# Meeting an arginine-rich edge on a cupin domain

What should a binder offer an arginine that sits on a strand, charged at its tip, yet shares its patch with alanine, valine and leucine? That arginine belongs to the (S)-ureidoglycine aminohydrolase cupin domain-containing protein from Hyphomicrobiales, and the binder set against it is a nanobody. Everything here, structures and outcomes alike, is computed from predicted complexes judged at their interface; nothing is measured.

Target: MQTNLLTFSLEGVAPRLDAPGERRLAGDPQFRIWNLERAADGRVASGVWETTPGKWRSIYAGKWEFCTIVSGSLTITEDDQEPVVYRVGDSFVIRDGFQGTWEAEEITRKHYVVHLAAPA

Starting nanobody: QVKLEESGGGSVQTGGSLRLTCAASGRTFSIKTMGWFRQAPGKEREFVSGINFNYDLTGYADSVKGRFTISRDNAKNTVDLQMNSLKPEDTAIYYCAASDDDITLGAKEGYDYWGQGTQVTVSS

Backbone model:
């Protein structure tokens, strides 16, 4: 029977493995992504993201993301702005048009909701 | 460097089907988005379908929705476009594209790598 309540659980869920590639600035960060929910005709995803230490550049083009840090810490610096450090329990939104850097000095995990704009 | 190679193009009659395959080779470990675009004579290259690997999100242009299906196989660097119920308006060169970023699927300017294209011709 289909239900309308989804509890986040990583048990039995294989992560997508990812890395910054050419966007890498320092270290060797490796990403794990557990996609737990898809909605809005495939335009919304929600789940858990984790990185090993490192620094990389990020650009949001047609992408909107809500995040909450669940372990570790994450420094995000938008171009021409001061760095912001997010710790466990902190929440933030990254809007379409963001350009900047992300840095983790320890293994860091966040919960996310991502919206990707519909194709034009 | 990443290389993309399209295959599966050809000629079919209206109502027929074709399956296009895009194979990525080279430094593919950070590809996050792959898509199909097409260009008819005298027109701009336009989005057909795409898939974001990080979030398992797919998208389709309105003109192909319900007729085309994008998928990837167990080898993460290959995507297929199953094209059913083909119409003469689907005649075009079809290009595979890929990005090292989580881009909006139809944002042509966000794709870093492009294939050579494969011709699809749909006759009456």
């Amino acid at each position: 029977m289909q239900t309308n309540l989804l509890t986040f659980s990583l048990e039995g869920v294989a992560p997508r493995l990812d890395a910054p590639g050419e966007r890498r600035l320092a270290g060797d960060p490796q990403f794990r992504i557990w996609n737990l929910e898809r909605a809005a005709d495939g335009r919304v995803a929600s789940g858990v993201w984790e990185t090993t230490p490192g620094k990389w550049r990020s650009i949001y083009a047609g992408k909107w993301e809500f995040c909450t840090i669940v372990s570790g810490s994450l420094t995000i610096t938008e171009d021409d702005q001061e760095p912001v450090v997010y710790r466990v329990g902190d929440s933030f939104v990254i809007r379409d048009g963001f350009q900047g850097t992300w840095e983790a000095e320890e293994i860091t995990r966040k919960h996310y909701v991502v919206h990707l704009a519909a194709p034009a | 460097q990443v290389k993309l190679e399209e295959s599966g193009g050809g000629s079919v009659q209206t109502g027929g089907s074709l399956r296009l395959t895009c194979a990525a080779s080279g430094r593919t470990f950070s590809i996050k988005t792959m898509g199909w675009f097409r260009q008819a004579p005298g027109k701009e290259r336009e989005f057909v379908s795409g898939i974001n690997f990080n979030y398992d999100l797919t998208g389709y242009a309105d003109s192909v929705k319900g007729r085309f299906t994008i998928s990837r196989d167990n080898a993460k660097n290959t995507v297929d476009l199953q094209m059913n119920s083909l119409k003469p308006e689907d005649t075009a060169i079809y290009y595979c594209a890929a990005s090292d970023d989580d881009i909006t699927l139809g944002a042509k300017e966000g794709y870093d790598y492009w294939g050579q294209g494969t011709q699809v011709t749909v006759s009456s």

Residues are counted straight along each chain shown. The arginine is the target's R38. In the starting model, the binder's D56 forms a salt bridge with it and L57 packs against it. Nearby, binder Y55 covers target A45 and V114 and hydrogen-bonds to K63. At the other end of the site, binder K32 pairs with target D18, while binder T104 lies along the target's A61 and G62. This nanobody is the first baseline; each round changes it, and a change is kept only if the prediction improves.

## 1. I31->L/G106->K

Can a reshaped greasy residue and a new positive charge help? Binder I31 gives a backbone hydrogen bond to target R16, and G106 only grazes P119. Predicted affinity falls, and the baseline stays. The model finds no dependable pose, so new contacts can't be read. Lysine's bulk and charge beside P119 may be hard to place, though I31->L changes too.

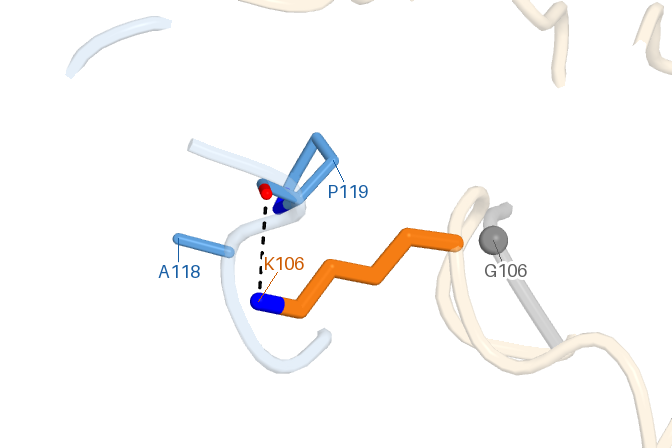
Close-up of G106->K near target A118 and P119, with the old side chain gray, the new one orange and the target blue. Each close-up shows one of several predicted models, with close polar atoms joined by dashes; the text goes by what most predictions agree on, which may be fewer bonds.

## 2. K32->Y/G106->I

What if the lysine facing an acid becomes an aromatic? Binder K32 packs on target D18, forms a salt bridge with it, and reaches the backbone of A19 with its side chain. G106 again has only slight contact with P119. The pair is strongly disfavored by the calculation, and the baseline is unchanged. No reliable pose emerges. Tyrosine carries no positive charge to answer D18, a likely part of the cost.

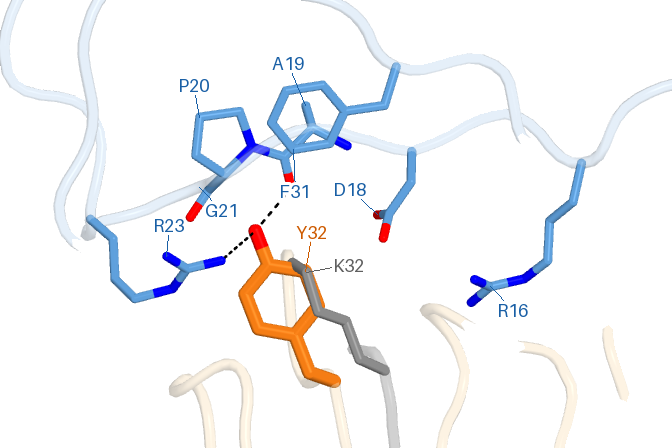
Close-up of K32->Y near target R16, D18, A19, P20, G21, R23 and F31.

## 3. K32->V/I103->F

Would a small greasy side chain do better at position 32? The same K32 contacts with D18 and A19 are at stake, while binder I103 lightly touches target A61. This version is a poorer predicted binder, so the baseline holds. Again the model commits to no pose. Valine, like tyrosine, cannot pair with D18's charge, though I103->F may contribute.

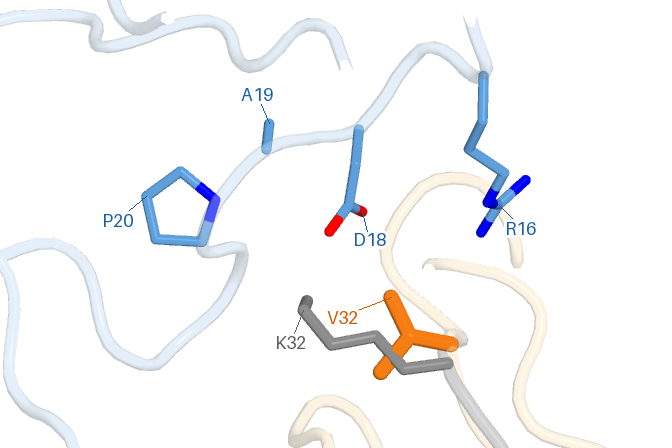
Close-up of K32->V near target R16, D18, A19 and P20.

## 4. Y55->V/D56->Y/D100->M

Now the arginine patch itself: does it need both the ring and the acid? Binder Y55 packs on target N35, A45, K63, Y112 and V114 and hydrogen-bonds to K63. D56 holds R38 by a salt bridge, and D100 sits at the margin of E22. The trio is predicted to impair binding and is set aside. The new pose is too uncertain to interpret, but valine has no ring to spread over the patch, and tyrosine at 56 gives up the charge that paired with R38.

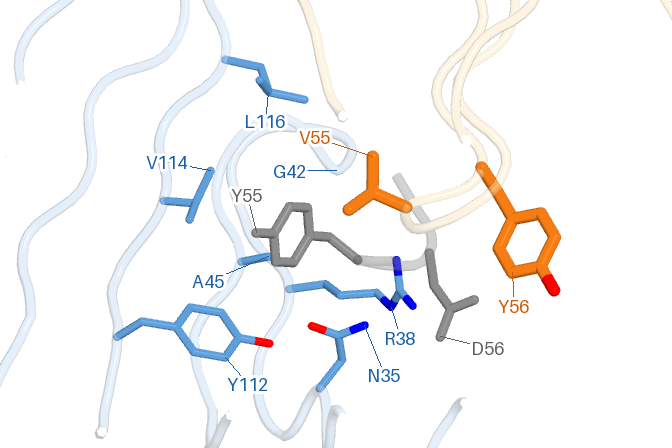
Close-up of Y55->V and D56->Y near target N35, R38, G42, A45, Y112, V114 and L116.

## 5. N54->M/L57->T

Can a polar and a greasy residue trade characters? Binder N54 hydrogen-bonds to target R16 and D18, packs on D18 and I33, and adds a backbone bond to N35. L57 packs on R38, G42, R43, A45 and L116. Predicted affinity holds about level, so the baseline stays. M54 packs on R16 and I33 and keeps the N35 bond; T57 keeps only G42. Meanwhile Y55 gains L116 and a backbone bond to R38, which perhaps offsets the loss.

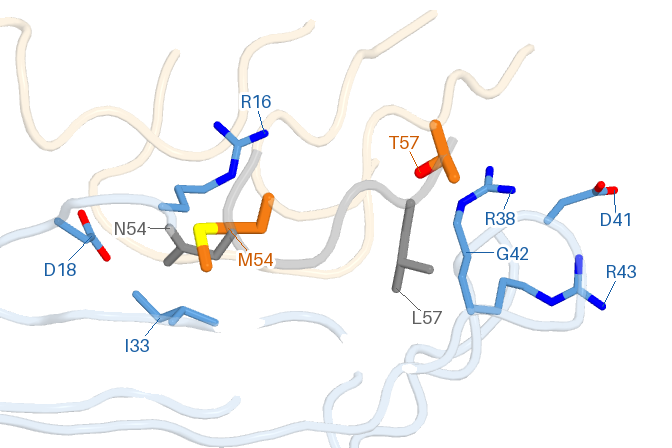
Close-up of N54->M and L57->T near target R16, D18, I33, R38, D41, G42 and R43.

## 6. Y55->F/D100->Y/T104->E

What happens if position 55 keeps its ring but loses its hydroxyl, while two other residues grow? Y55 has the contacts described above, including the bond to K63. D100 hardly meets E22. T104 pairs backbone to backbone with target A61, bonds through its side chain to the backbone of A61 and G62, and packs on A117. Predicted affinity increases by a large margin, and this triple becomes the new baseline.

The pose shifts. F55 now packs on R38, R43, A45, V114 and L116, with a backbone bond to R38. Y100 packs on G21 and E22, and E104 on G62, A117, A118 and P119. Binder F29 gains L17 and D18, while R27 loses its salt bridge with E22. A ring without a hydroxyl plausibly suits the greasy part of the patch, but the three changes cannot be separated.

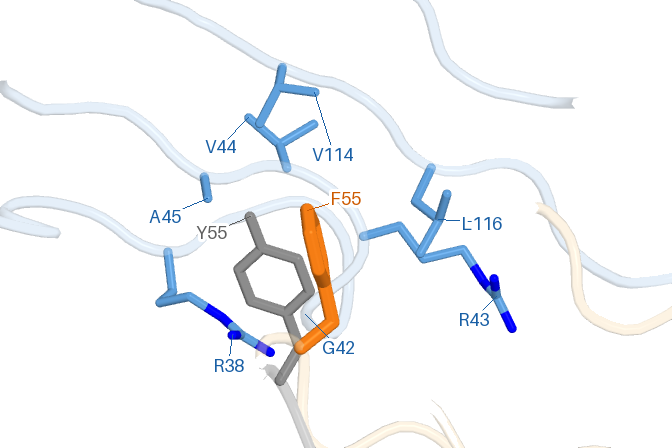
Close-up of Y55->F near target R38, G42, R43, V44, A45, V114 and L116, with the old binder laid onto the new pose.

## 7. Y100->F/D102->G

If losing a hydroxyl is possible at 55, is it also possible at 100? Binder Y100 packs on target G21 and E22, and D102 packs on L116. Predicted affinity decreases, and the baseline remains. F100 still covers G21 and E22 and adds R23, so its packing does not explain the result. G102 has little left to offer K63 or L116, and F29 moves from L17 and D18 to A19. The missing side chain at 102 may matter, but the round does not isolate it.

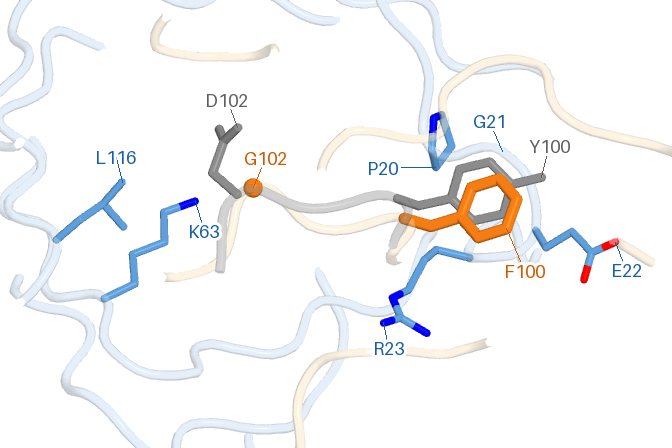
Close-up of Y100->F and D102->G near target P20, G21, E22, R23, K63 and L116.

## 8. F55->L/Y100->I

Is greasiness enough, or does the ring count? Binder F55 packs on target R38, R43, A45, V114 and L116; Y100 packs on G21 and E22. The calculation disfavors the swap, leaving the baseline in place. L55 keeps its backbone bond to R38 but packs only on L116, and I100 packs on R23 alone. Both positions lose an aromatic surface, a likely reason for the drop.

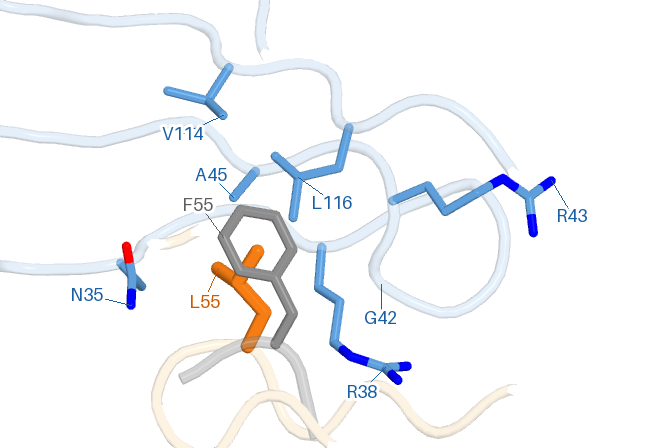
Close-up of F55->L near target N35, R38, G42, R43, A45, V114 and L116.

## 9. N52->A/L57->I/D102->G

How much can be trimmed around L116? Binder N52 and D102 both pack on target L116, and L57 packs on G42 and R43. This is a much poorer predicted binder, and the baseline stands. With no trustworthy pose, the contacts cannot say which change costs most. Two of the three shorten a side chain facing L116, which may leave it less covered.

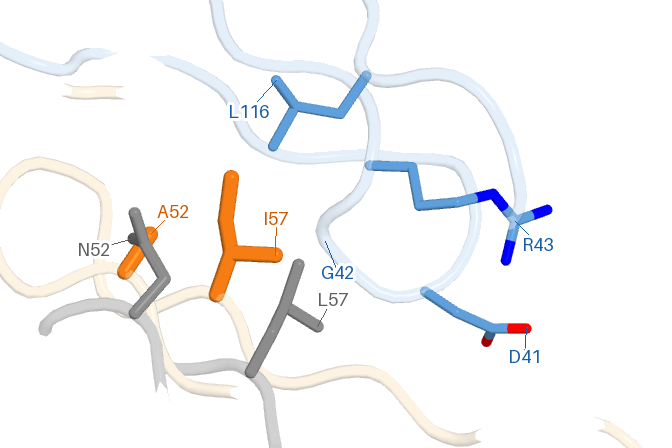
Close-up of L57->I and N52->A near target D41, G42, R43 and L116.

## 10. F55->Y/I103->V/Y113->N

Does position 55 want its hydroxyl back? F55 covers the arginine patch as before, I103 packs on target A61, and Y113 packs on and hydrogen-bonds to E22. Predicted affinity falls, so F55 stays in the baseline. Y55 packs on N35, A45, V114 and L116, no longer on the two arginines; V103 still meets A61, and N113 has no steady partner. A hydroxyl among greasy neighbors may be unwelcome, though two other changes ride along.

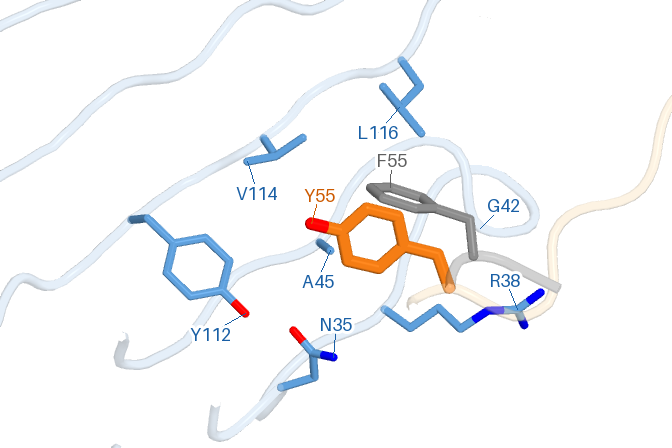
Close-up of F55->Y near target N35, R38, G42, A45, Y112, V114 and L116.

## 11. E109->R/D112->E

What if one acid flips its charge and another grows longer? Binder E109 packs on target A61, and D112 forms a salt bridge with R23. Together the changes are predicted to impair binding, and the baseline is kept. Yet R109 gains a salt bridge with D96 and a side-chain bond to the backbone of Y60, and E112 keeps R23. Elsewhere, D101 loses its salt bridge with K63. That may cost something, but the contacts do not settle the matter.

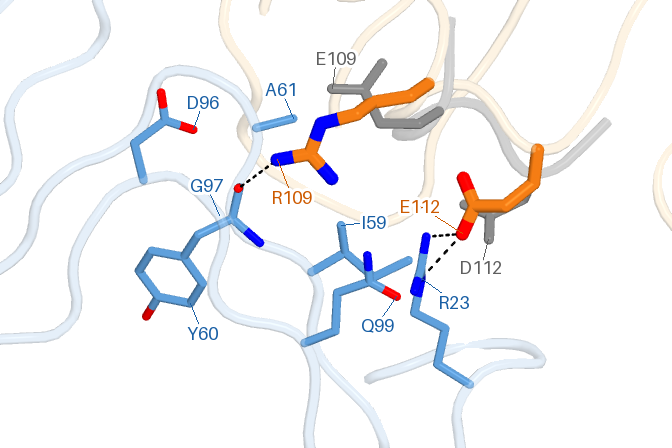
Close-up of E109->R and D112->E near target R23, I59, Y60, A61, D96, G97 and Q99.

## 12. N52->S/E109->Q

Does E109 need its charge at all? It packs on target A61, while N52 packs on L116. Predicted affinity is essentially unchanged, so the baseline is not replaced. Q109 still packs on A61, and S52 only skims L116. Glutamine is close to glutamate in size, which fits a role for E109 based on shape more than charge.

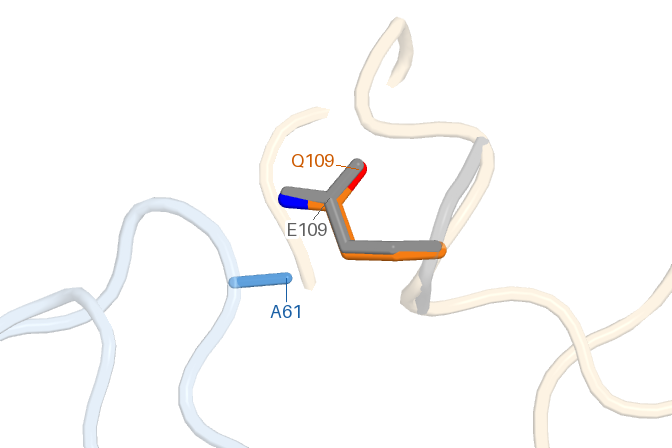
Close-up of E109->Q near target A61.

## 13. N54->G/Y113->H

Can a binder afford to give up side-chain contacts? N54 hydrogen-bonds to and packs on target R16, with a backbone bond to R38. Y113 packs on and hydrogen-bonds to E22. The pair is a better predicted binder, by a clear step, and becomes the new baseline. G54 and H113 keep only faint contact with those residues. Elsewhere, K32 packs on D18 and reaches A19's backbone, and V2 makes a backbone bond to E22. Glycine's lack of a side chain may let the loop settle differently, but neither change is isolated.

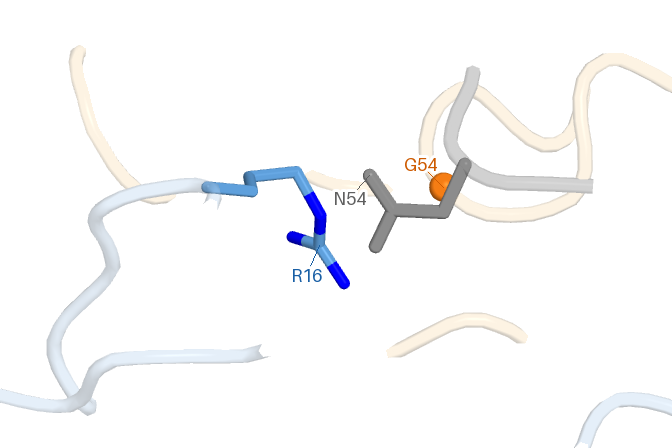
Close-up of N54->G near target R16.

## 14. L57->Y/E104->R

Would bigger side chains cover more? Binder L57 packs on target G42 and R43. E104 pairs with A61 through the backbone, packs on A117 and P119, and bonds through its side chain to the backbone of A120. The calculation disfavors the pair, and the baseline holds. Y57 adds P119; R104 packs on G62, A117, A118 and P119, but its side-chain bond moves to P119's backbone. Contacts at the changed sites look no poorer, so they do not explain the drop.

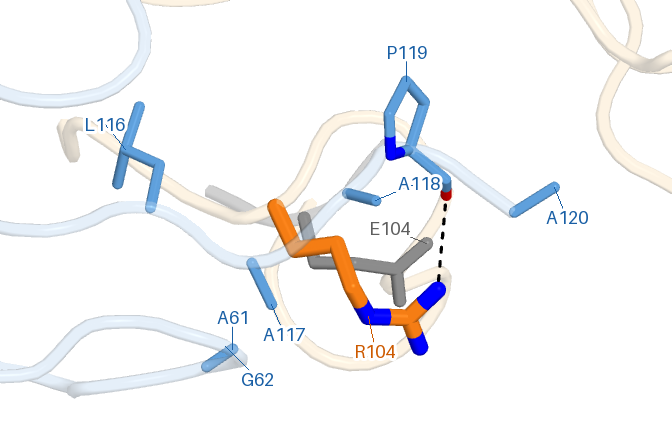
Close-up of E104->R near target A61, G62, L116, A117, A118, P119 and A120.

## 15. F55->Y/T58->D

Is the answer at 55 different now that the neighboring residue is glycine? F55 packs on target R43, A45, V114 and L116, with a backbone bond to R38; T58 just brushes R43. Predicted affinity decreases, and the baseline keeps F55. Y55 retains everything but R43, and D58 finds no steady contact. F29 also leaves L17 and D18. The added hydroxyl again seems a poor match for a mostly greasy pocket, with T58->D as a possible accomplice.

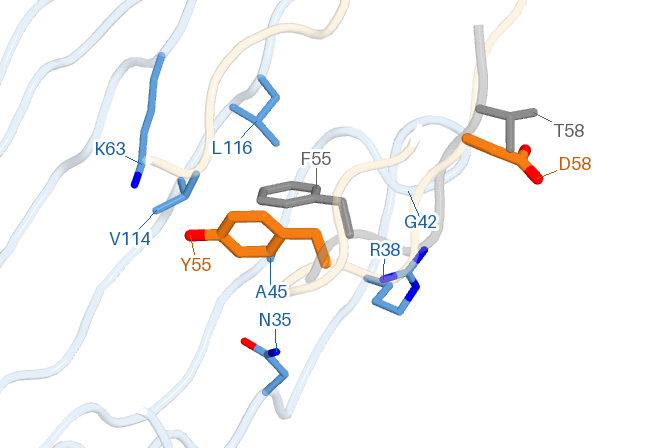
Close-up of F55->Y and T58->D near target N35, R38, G42, A45, K63, V114 and L116.

## 16. F29->Y/D101->N/H113->D

What do a hydroxyl, a lost charge and a new charge do together? Binder F29 packs on target L17 and D18, D101 forms a salt bridge with K63, and H113 lies at the edge of E22. Predicted affinity falls steeply, and the baseline is untouched. The pose shifts: Y29 packs on G21, N101 on I59, and D113 on nothing steady. Asparagine has no charge with which to hold K63, a probable share of the loss.

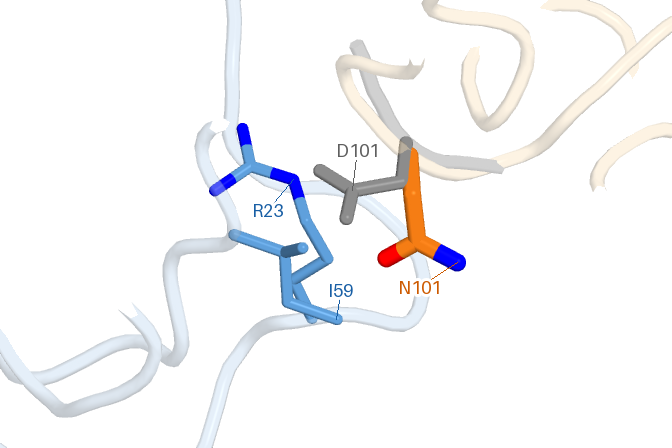
Close-up of D101->N near target R23 and I59, with the old binder laid onto the new pose.

## 17. F29->L/Y100->D

Can the two aromatics at this end be replaced? F29 packs on target L17 and D18; Y100 packs on G21, E22 and R23 and hydrogen-bonds to E22. The result is a far poorer predicted binder, and the baseline stays. L29 scarcely reaches D18. D100 packs on R23 and bonds through its side chain to E22's backbone. Losing both rings leaves less surface to pack, the likeliest reason the contacts offer.

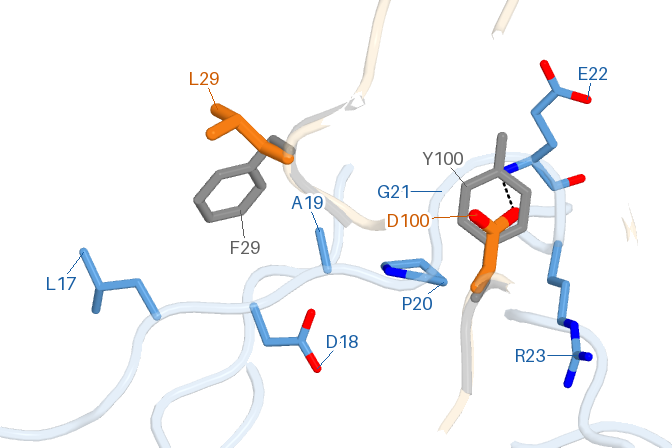
Close-up of Y100->D and F29->L near target L17, D18, A19, P20, G21, E22 and R23.

## What this target wants from a binder

The best design is the baseline set in round 13, carrying Y55->F, D100->Y, T104->E, N54->G and Y113->H.

Final nanobody: QVKLEESGGGSVQTGGSLRLTCAASGRTFSIKTMGWFRQAPGKEREFVSGINFGFDLTGYADSVKGRFTISRDNAKNTVDLQMNSLKPEDTAIYYCAASYDDIELGAKEGYDHWGQGTQVTVSS

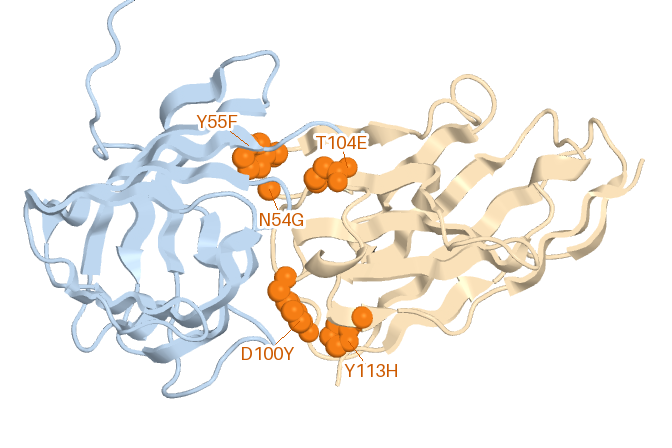
The whole final complex, target pale blue and binder pale orange, with side chains that differ from the start shown as orange spheres.

So what do the predictions favor? Around target R38, A45, V114 and L116, they favor phenylalanine at binder position 55. Tyrosine, leucine and valine all appear in weaker designs, though always with other changes. Facing target D18, they favor keeping K32, since both uncharged replacements do worse in company. Beside L17 and D18, F29 looks preferable to tyrosine or leucine.

Near G21, E22 and R23, tyrosine at 100 is the best supported choice; phenylalanine, isoleucine and aspartate each accompany a loss. The target's basic residues call for acids: D101 for K63 and D112 for R23. D102 is also worth keeping, as both rounds that turn it into glycine do worse. Along A61 and A117 to A120, E104 belongs to the best design, and arginine there does not help.

Some positions are more forgiving. Glycine at 54 sits in the best design, and E109 appears to tolerate glutamine. L57 is less clear: threonine comes out level, while isoleucine and tyrosine come with losses. The predictions advise against removing charges that face opposite charges, shrinking the aromatics, or judging a change by its contact list alone: round 13 gives up contacts and gains, while round 11 adds some and loses.